Nanobody design against a Burkholderiales response regulator

The target is a response regulator from Burkholderiales, possibly a single domain of it.

Target sequence: MTALMPTVLLFEPHFVLRRTVAAAARQLGIAEVHEAATLHAADKLARLQRYDLVIIALDGAAVADIDAFAKRCNASRVIGLQAPGSSVHCAAVSDTLHKPLKVKSLLGYLKARHVAVMSDSAEAGPG

Starting nanobody (VHH), numbered sequentially along the chain: QVQLVESGGGLVQPGRSLRLSCAASGYSVSYYVMAWYRQAPGKQRELVASIFPSGRTKYADSVKGRFTISRDNGKNTVYLQMNSLKPEDTAVYYCNVVTDDYWGQGTQVTVSS

The predicted pose of the binder on its target:
């Protein structure tokens, strides 16, 4: 077992929010977060590997483009970040968190992904 | 602004080594997925190696065992050590910040007797 932490793709164009989330996960040692500032970058990262969790800022691009990306990214779980006062619906998104984010809520999703990493001979680390 | 400056390319004989450097500014190389790509004349740009924030690396099958990607966080620089070079490694090598899709200008590597 070489990788015990869940891998997370975070698409959020807003630099401060994106870096804050990624830094918190890194500091706590609970997830390997790969950041994308654009959907093009997110798509490139998703082609490099499968992700345990993909987090998509629903205000970060046109809804049709977000839907297309979410459908093809083939992640274990896809969740959305909803902007204040917005109710964007994306069929491929299984759950949403509302901005401003509660870090503990997001970290809960990250920790829960440890168990689902492999079904074969590899065991996920503690979640 | 992210800026990526590649260096270290050149003309070398088969079997020799080169080390490419990619000096970055604007973002820490330790926080982002960094990659080396190459493009030979008439060919599509292909992934050569990537290094992830965790330090984990991935390589194209054609270079595995011969090339090593690494980084120096103090110099904010990513390296590609290329050993046992072959004529088919001839290409322009590009550094890429996959996270923000930033590219360097490229450095030419030519392996020829």
């Amino acid at each position: 077992m070489t990788a015990l932490m869940p891998t997370v793709l975070l698409f959020e164009p807003h630099f401060v929010l994106r870096r804050t989330v990624a830094a918190a996960a890194r500091q706590l040692g609970i997830a390997e977060v790969h950041e994308a500032a654009t959907l093009h970058a997110a798509d490139k990262l998703a082609r490099l590997q499968r992700y345990d969790l993909v987090i998509i800022a629903l205000d970060g691009a046109a809804v049709a483009d977000i839907d297309a990306f979410a459908k093809r990214c083939n992640a274990s779980r896809v969740i959305g970040l909803q902007a204040p006062g917005s109710s964007v619906h994306c069929a491929a998104v299984s759950d949403t968190l509302h901005k401003p984010l509660k870090v503990k809520s997001l970290l809960g999703y990250l920790k829960a992904r440890h168990v689902a990493v492999m079904s074969d001979s590899a065991e996920a680390g503690p979640g | 602004q992210v800026q990526l400056v590649e260096s270290g390319g050149g003309l070398v004989q088969p079997g020799r080594s080169l080390r490419l450097s990619c000096a970055a500014s604007g973002y820490s190389v330790s926080y982002y997925v960094m990659a080396w790509y190459r493009q030979a004349p008439g060919k599509q740009r292909e992934l050569v190696a990537s290094i992830f924030p965790s330090g984990r690396t991935k390589y194209a099958d054609s270079v595995k065992g011969r090339f090593t990607i690494s980084r120096d966080n103090g110099k904010n620089t990513v390296y590609l050590q290329m050993n046992s070079l072959k004529p088919e490694d001839t290409a322009v090598y590009y550094c890429n910040v996959v996270t923000d899709d930033y590219w360097g200008q490229g450095t030419q590597v030519t392996v020829s007797s």

All structures and binding effects described here are computed predictions, not experimental measurements.

1. The first mutant is Y27V/R56V, and it is predicted to bind more loosely than the starting design. Binder position 27, in CDR1, has no consistent target contact as either tyrosine or valine. R56, in CDR2, forms a salt bridge with target E32 and a hydrogen bond to target Q49, and valine can make neither. Binder K58 also loses its hydrogen bond to the backbone of target L48. These losses make R56V the likelier cause, although the two changes are not separated. The starting design remains the current lead.

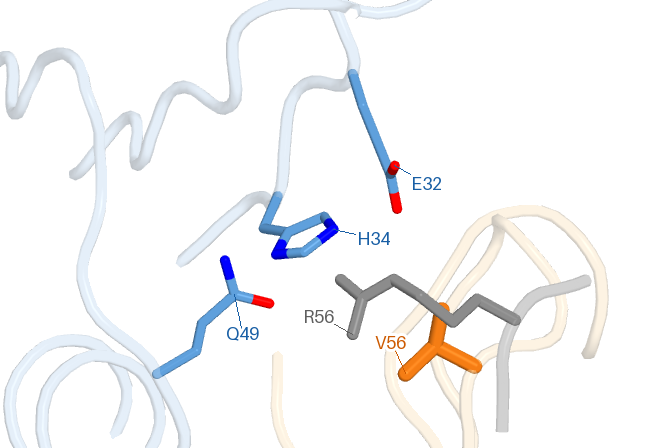
R56V is shown with target E32, H34 and Q49, with the old side chain in gray, the new one in orange and target residues in blue. These views use one predicted model apiece and draw its polar contacts as dashes; the text counts only contacts that most of the models share.

2. When V33I/N96S is introduced into the current lead, predicted binding is greatly weakened. In the lead, V33 of CDR1 rests against target H34 and L45, while N96 of CDR3 hydrogen-bonds to target K44. The mutant cannot be placed reliably on the target, so its contacts are unknown. Isoleucine may crowd a snug site, or serine may be too short to reach the lysine. Neither change is kept.

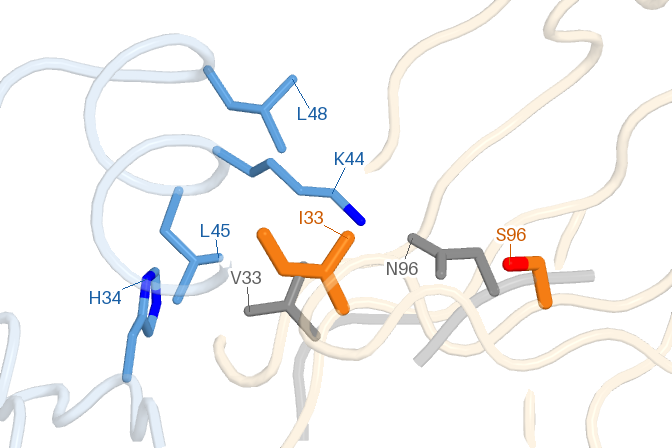
V33I/N96S is shown with target H34, K44, L45 and L48.

3. As the model sees it, F52L is a large loss for binding. Binder F52, in CDR2, lies against H34 on a target strand, and with leucine in its place no dependable binding arrangement emerges. Both side chains are hydrophobic, which suggests that the flat aromatic ring suits the histidine in a way that a branched aliphatic group does not. F52 stays.

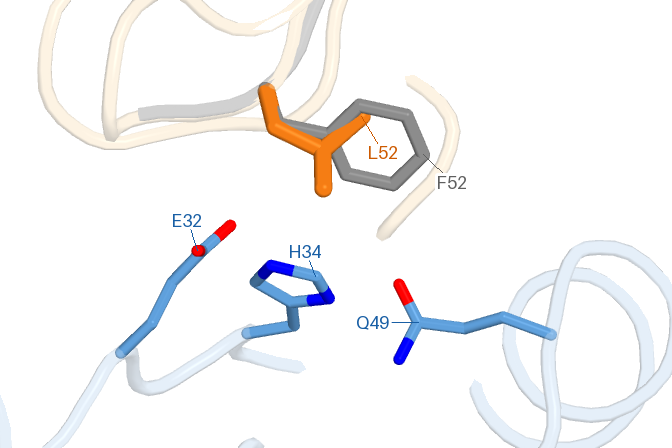
F52L is overlaid on the earlier design's pose, with target E32, H34 and Q49.

4. With Y31S/T99R, binding drops sharply, per the model. In the lead, Y31 of CDR1 leans on target R26. T99 of CDR3 touches target E35, hydrogen-bonds to its backbone, and shares a main-chain hydrogen bond with target A37. The mutant's position on the target is uncertain. A long arginine may fit poorly where the two backbones come so close, but removing the tyrosine ring could also contribute. The lead is unchanged.

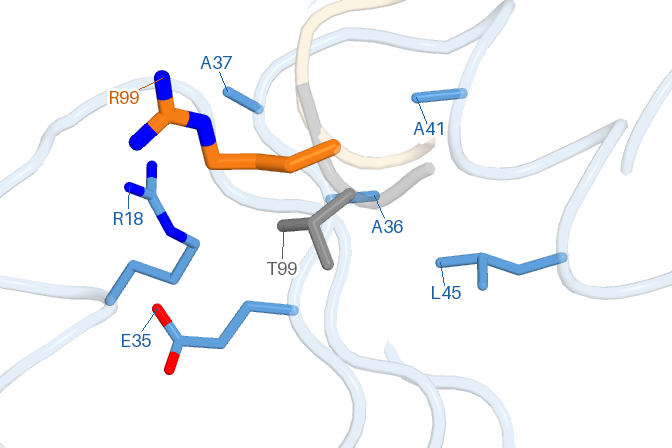
T99R is shown with target R18, E35, A36, A37, A41 and L45.

5. The change under evaluation is V98L, and the resulting nanobody is predicted to bind more tightly than the current lead. Binder V98, in CDR3, sits against K44 and L45 on a target helix. Leucine keeps both contacts and also reaches target L48. The extra carbon probably lets it cover more of the hydrophobic surface formed by the target's leucines and the aliphatic stem of its lysine. V98L is carried forward.

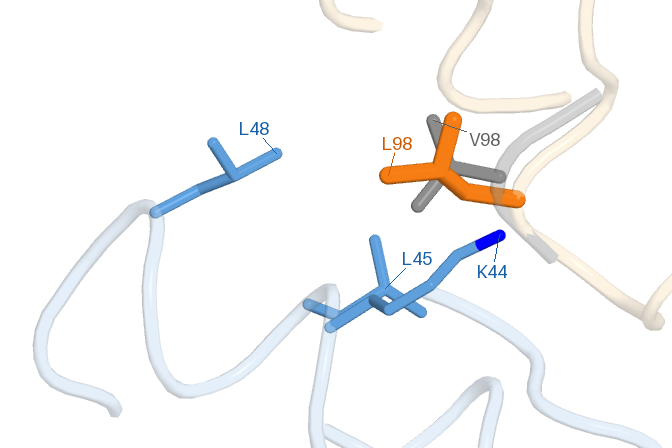
V98L is shown with target K44, L45 and L48.

6. When L98Y is introduced into the current lead, predicted binding is left essentially unchanged. Tyrosine touches target K44, L45 and L48, just as leucine does. Elsewhere, binder Y31 gains contact with target R19, and binder D101 switches its hydrogen bond from target T38 to H40. Position 98 seems to have room for a ring, but extra bulk brings no evident benefit once the side chain reaches target L48. L98 stays.

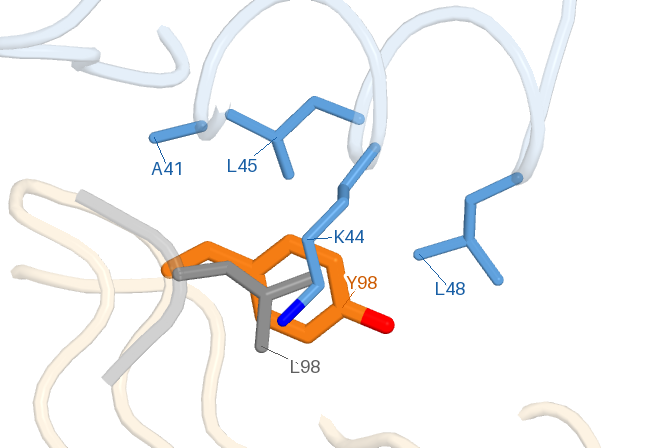
L98Y is shown with target A41, K44, L45 and L48.

7. In the model's view, T99R/D101F is a major loss for binding. In the lead, binder T99 hydrogen-bonds to the target backbone at E35 and A37, while D101, also in CDR3, hydrogen-bonds to target T38 and touches both T38 and H40. The mutant yields no trustworthy complex to compare. Both mutants containing T99R fare badly, which casts suspicion on the arginine, though each carries a second change. The pair is dropped.

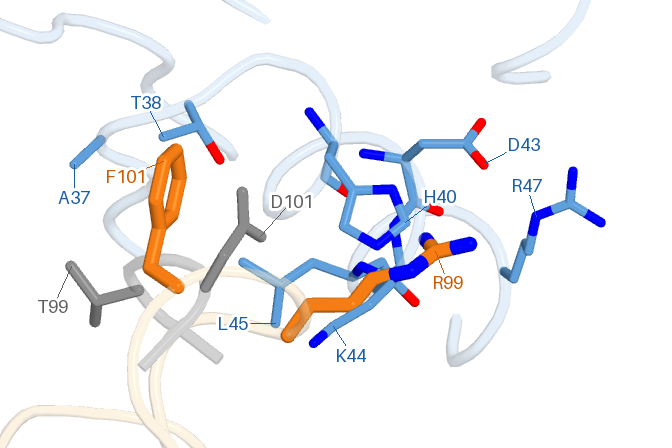
T99R/D101F is overlaid on the earlier design's pose, with target A37, T38, H40, D43, K44, L45 and R47.

8. With F52Y, modelled binding drops. In the current lead, binder F52 touches target H34 and L48, whereas tyrosine retains only H34. The added hydroxyl may shift the ring away from the nonpolar leucine. Taken with F52L, this suggests that the site prefers an aromatic ring without a polar tip. Phenylalanine is retained.

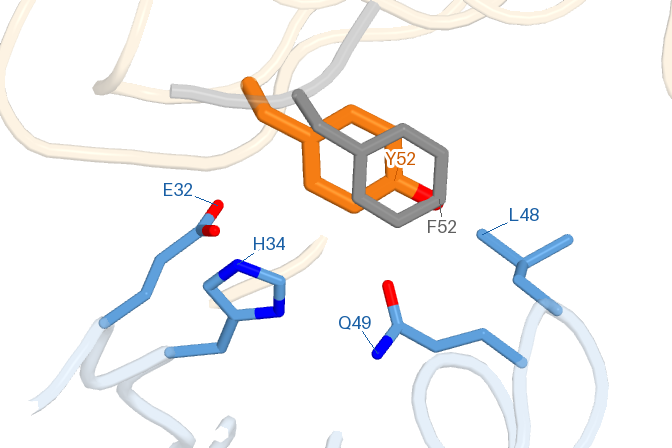
F52Y is shown with target E32, H34, L48 and Q49.

9. The next mutant is T99V, and it is predicted to be a far tighter binder than the current lead. Valine replaces the threonine hydroxyl with a methyl group, giving up the hydrogen bond to the backbone of target E35. It still touches E35, adds contact with target A36 and preserves the main-chain bond to target A37. Binder Y31 and S54 gain contacts with target R19 and E32, respectively, and binder D101 moves its hydrogen bond from target T38 to H40. A compact nonpolar group apparently suits this spot better, perhaps because burying a hydroxyl costs more than its hydrogen bond repays. T99V joins V98L in the lead.

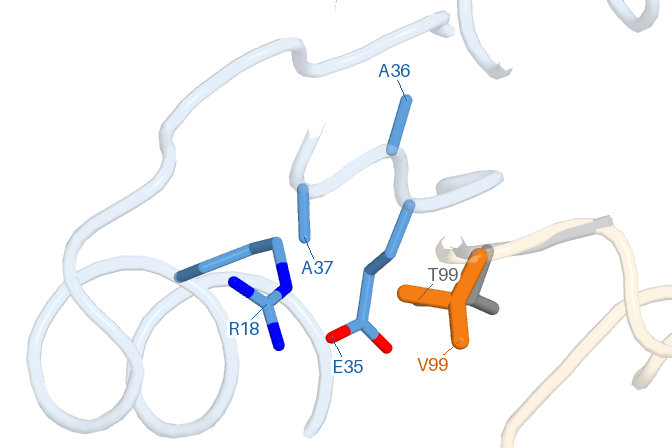
T99V is shown with target R18, E35, A36 and A37.

10. When D100T is introduced into the current lead, predicted binding is weakened. Binder D100, in CDR3, only grazes target A37, T38 and A41, and threonine does the same. The contacts do not explain the result. D100 is kept.

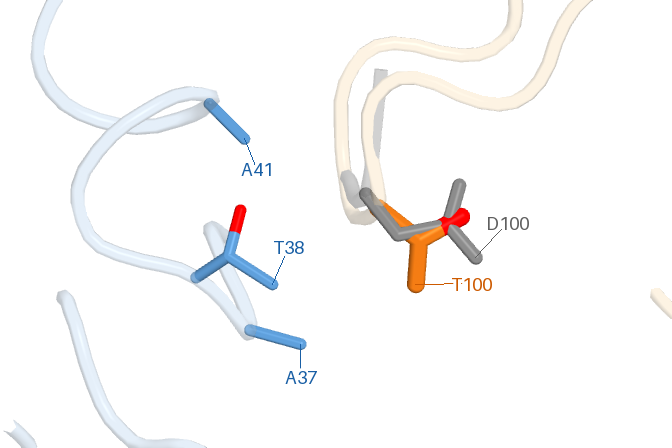
D100T is shown with target A37, T38 and A41.

11. As modelled, Y32L/D100N is a heavy loss for binding. Binder Y32, in CDR1, lies against target R19 and E35, while leucine makes no lasting contact. Asparagine at binder position 100 brushes only target A41. New contacts from binder Y31 to target R26 and from binder F52 to target Q49 do not compensate. Losing the broad tyrosine ring is a plausible cause, but D100T shows that position 100 can matter too. Neither change is adopted.

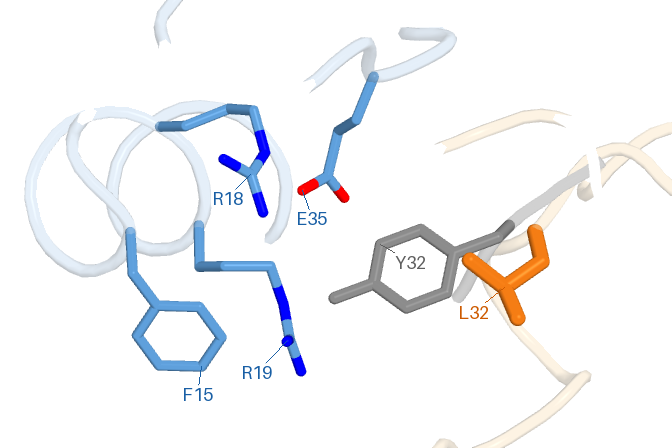
Y32L is shown with target F15, R18, R19 and E35.

12. With S28T/S50V, binding rises, per the model. Binder position 28, in CDR1, has no stable target contact before or after. S50, in CDR2, has none either, but valine there meets target L48, the same leucine that binder L98 reaches. Added hydrophobic contact is the likelier source of the gain, although neither change is tested alone. Both are carried forward.

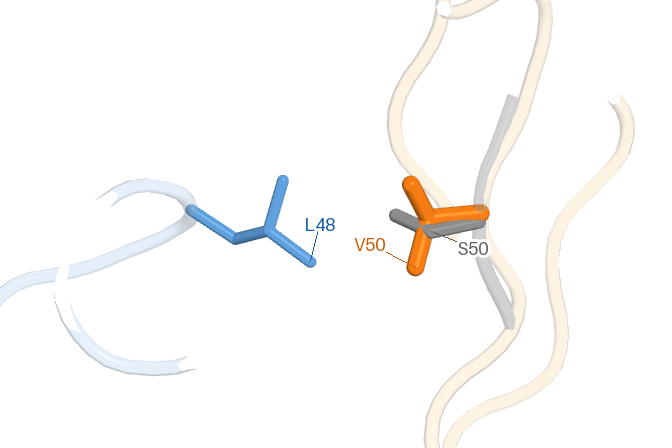
S50V is shown with target L48.

13. The change evaluated here is Y32R, and the mutant is predicted to bind far more loosely than the current lead. Where tyrosine fits against target R19 and E35, arginine forms a salt bridge with E35 but brings its positive charge close to R19. Binder S54 loses its hold on target E32, binder Y31 shifts from target R19 to R26, and binder F52 picks up target Q49. Repulsion and the missing ring probably outweigh the salt bridge. Since the mutant with uncharged leucine here also fares badly, the ring itself may matter. Y32 stays.

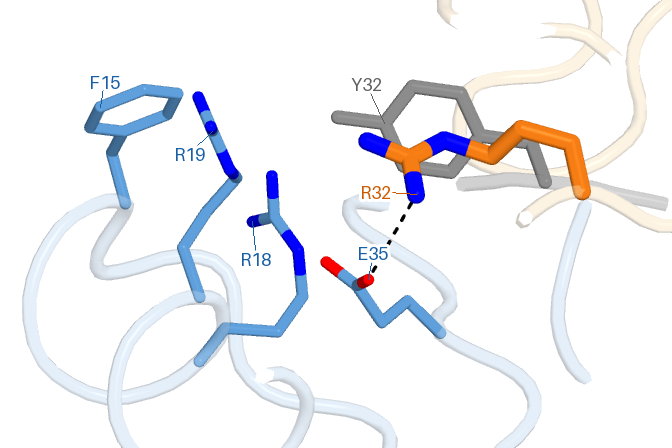
Y32R is shown with target F15, R18, R19 and E35.

14. When Y31Q is introduced into the current lead, computed binding is weakened. Binder Y31 rests on target R19, whereas glutamine hydrogen-bonds to it and touches target R26. Binder Y32 gains a hydrogen bond to target R19 but loses contact with target E35, and binder F52 gains contact with target L48. Packing is also lost between binder framework residue Y37 and target K44, and between binder S54 and target E32. The new hydrogen bonds appear to be worth less than the packing they replace. The lead keeps Y31.

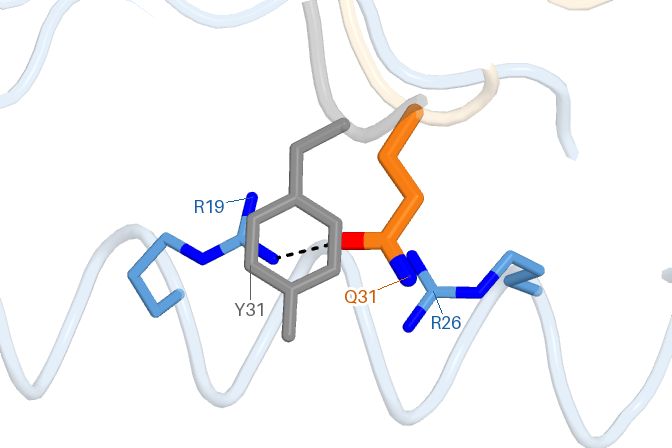
Y31Q is shown with target R19 and R26.

15. As the model sees it, D101W makes little difference to binding. Binder D101 touches target H40 and K44, with a hydrogen bond to the first and a salt bridge to the second. Tryptophan gives up both polar interactions and lies across target H40, A41 and K44. Binder Y37, N96 and L98 all lose their contacts with that lysine. The large ring surface may roughly offset these losses. D101 is retained.

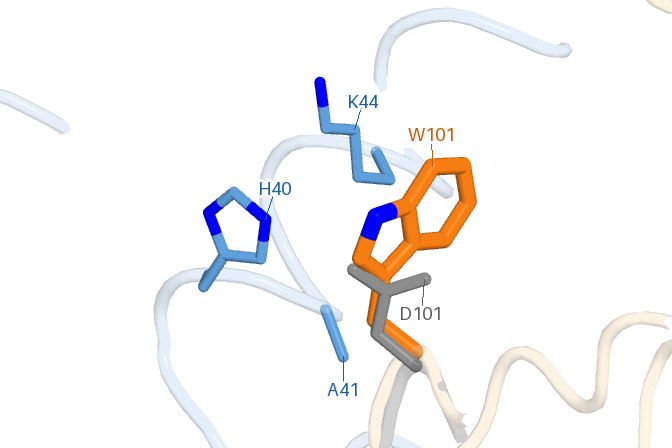
D101W is shown with target H40, A41 and K44.

16. With Y31F, predicted binding holds steady. Phenylalanine rests on target R19 as tyrosine does, and binder P53 gains a backbone hydrogen bond to target R26. Alongside Y31Q, this suggests that the ring is the useful part of residue 31 and the hydroxyl is dispensable, consistent with the tendency of aromatic faces to stack against arginine. The lead is unchanged.

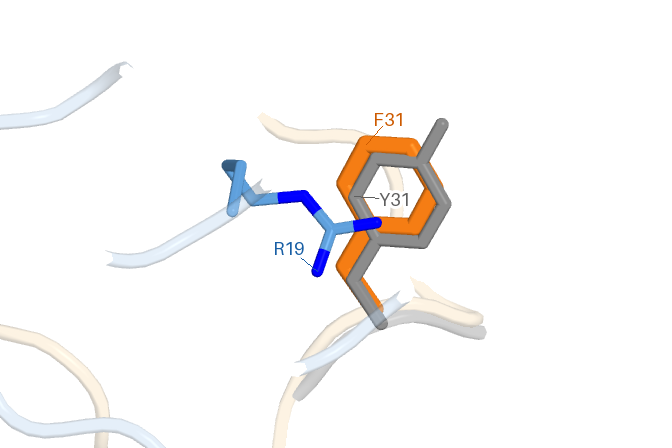
Y31F is shown with target R19.

17. The mutant under evaluation is K58F/D101Q, and it is predicted to be a much looser binder than the current lead. Binder K58, in CDR2, hydrogen-bonds to the backbone of target L48, while phenylalanine finds no regular partner. Glutamine at binder position 101 still touches target H40 but loses the hydrogen bond to it and all contact with target K44. Binder L98 also loses target L48. Either change could be responsible: phenylalanine has no side-chain donor, and glutamine gives up the charge without offering tryptophan's surface. Both are discarded.

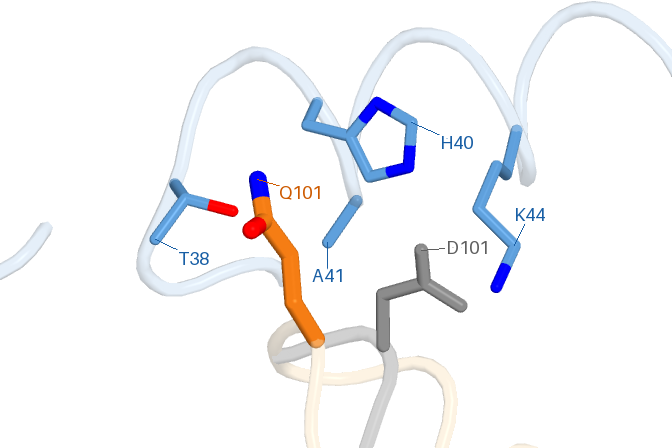
D101Q is shown with target T38, H40, A41 and K44.

18. When S54R is introduced into the current lead, predicted binding stays about the same. Binder S54, in CDR2, touches and hydrogen-bonds to target E32. Arginine lies against target M5 and E32, but loses that hydrogen bond and comes near the like-charged target R26. Binder P53 gains a backbone hydrogen bond to target R26. Gains and penalties seem to cancel, and S54 stays.

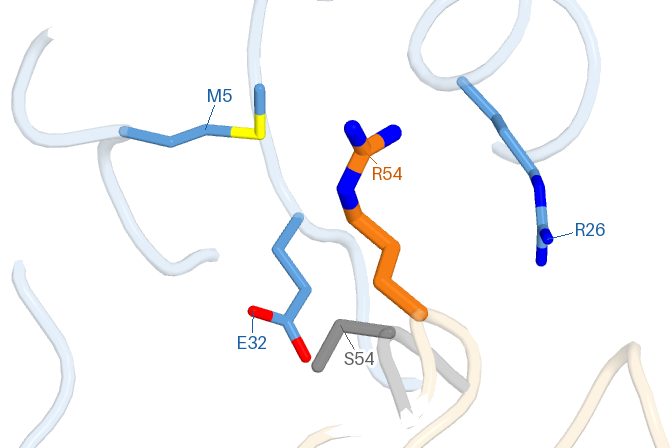
S54R is shown with target M5, R26 and E32.

The best design overall carries S28T/S50V/V98L/T99V. It is predicted to bind far better than the starting nanobody, and its interface is modelled with confidence.

Final sequence: QVQLVESGGGLVQPGRSLRLSCAASGYTVSYYVMAWYRQAPGKQRELVAVIFPSGRTKYADSVKGRFTISRDNGKNTVYLQMNSLKPEDTAVYYCNVLVDDYWGQGTQVTVSS

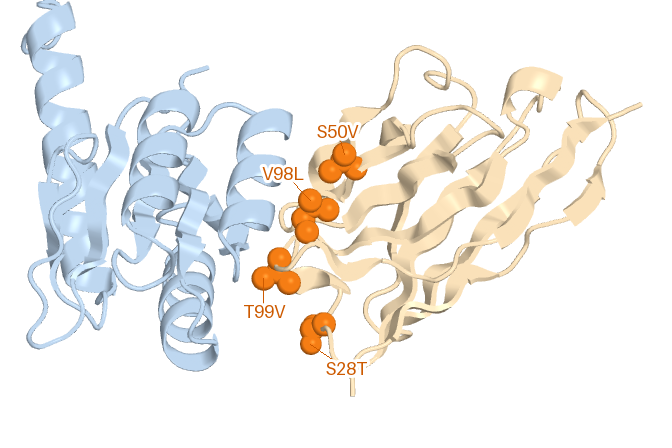
The whole final complex is shown with the target in pale blue, the binder in pale orange and the side chains that differ from the start as orange spheres.

Against this target, the predictions favor well-fitted hydrophobic side chains in CDR3. Binder position 99 does best with a compact valine against target E35 and A36, with its main-chain bond to target A37 intact. Position 98 benefits from enough length to span target K44, L45 and L48, which leucine and tyrosine both provide. Valine at binder position 50 probably helps by covering target L48 further.

They also favor aromatic rings: tyrosine or phenylalanine at binder position 31 against target R19, tyrosine at 32 against target R19 and E35, and phenylalanine at 52 against target H34, which binder V33 and P53 also touch. Around these, the preferred design keeps polar links from binder R56 to target E32 and Q49, from binder K58 to the backbone of target L48, and from binder N96 to target K44, although the evidence for these comes only from paired changes. Binder position 101 accepts aspartate or tryptophan, and position 54 serine or arginine.

The predictions argue against removing the binder's rings at 31, 32 or 52, adding a hydroxyl at 52, and placing arginine at 32 or, less certainly, at 99. They also favor leaving binder D100 in place, however light its contact. An extra hydrogen bond or salt bridge is not predicted to pay here when it comes at the cost of a well-packed ring.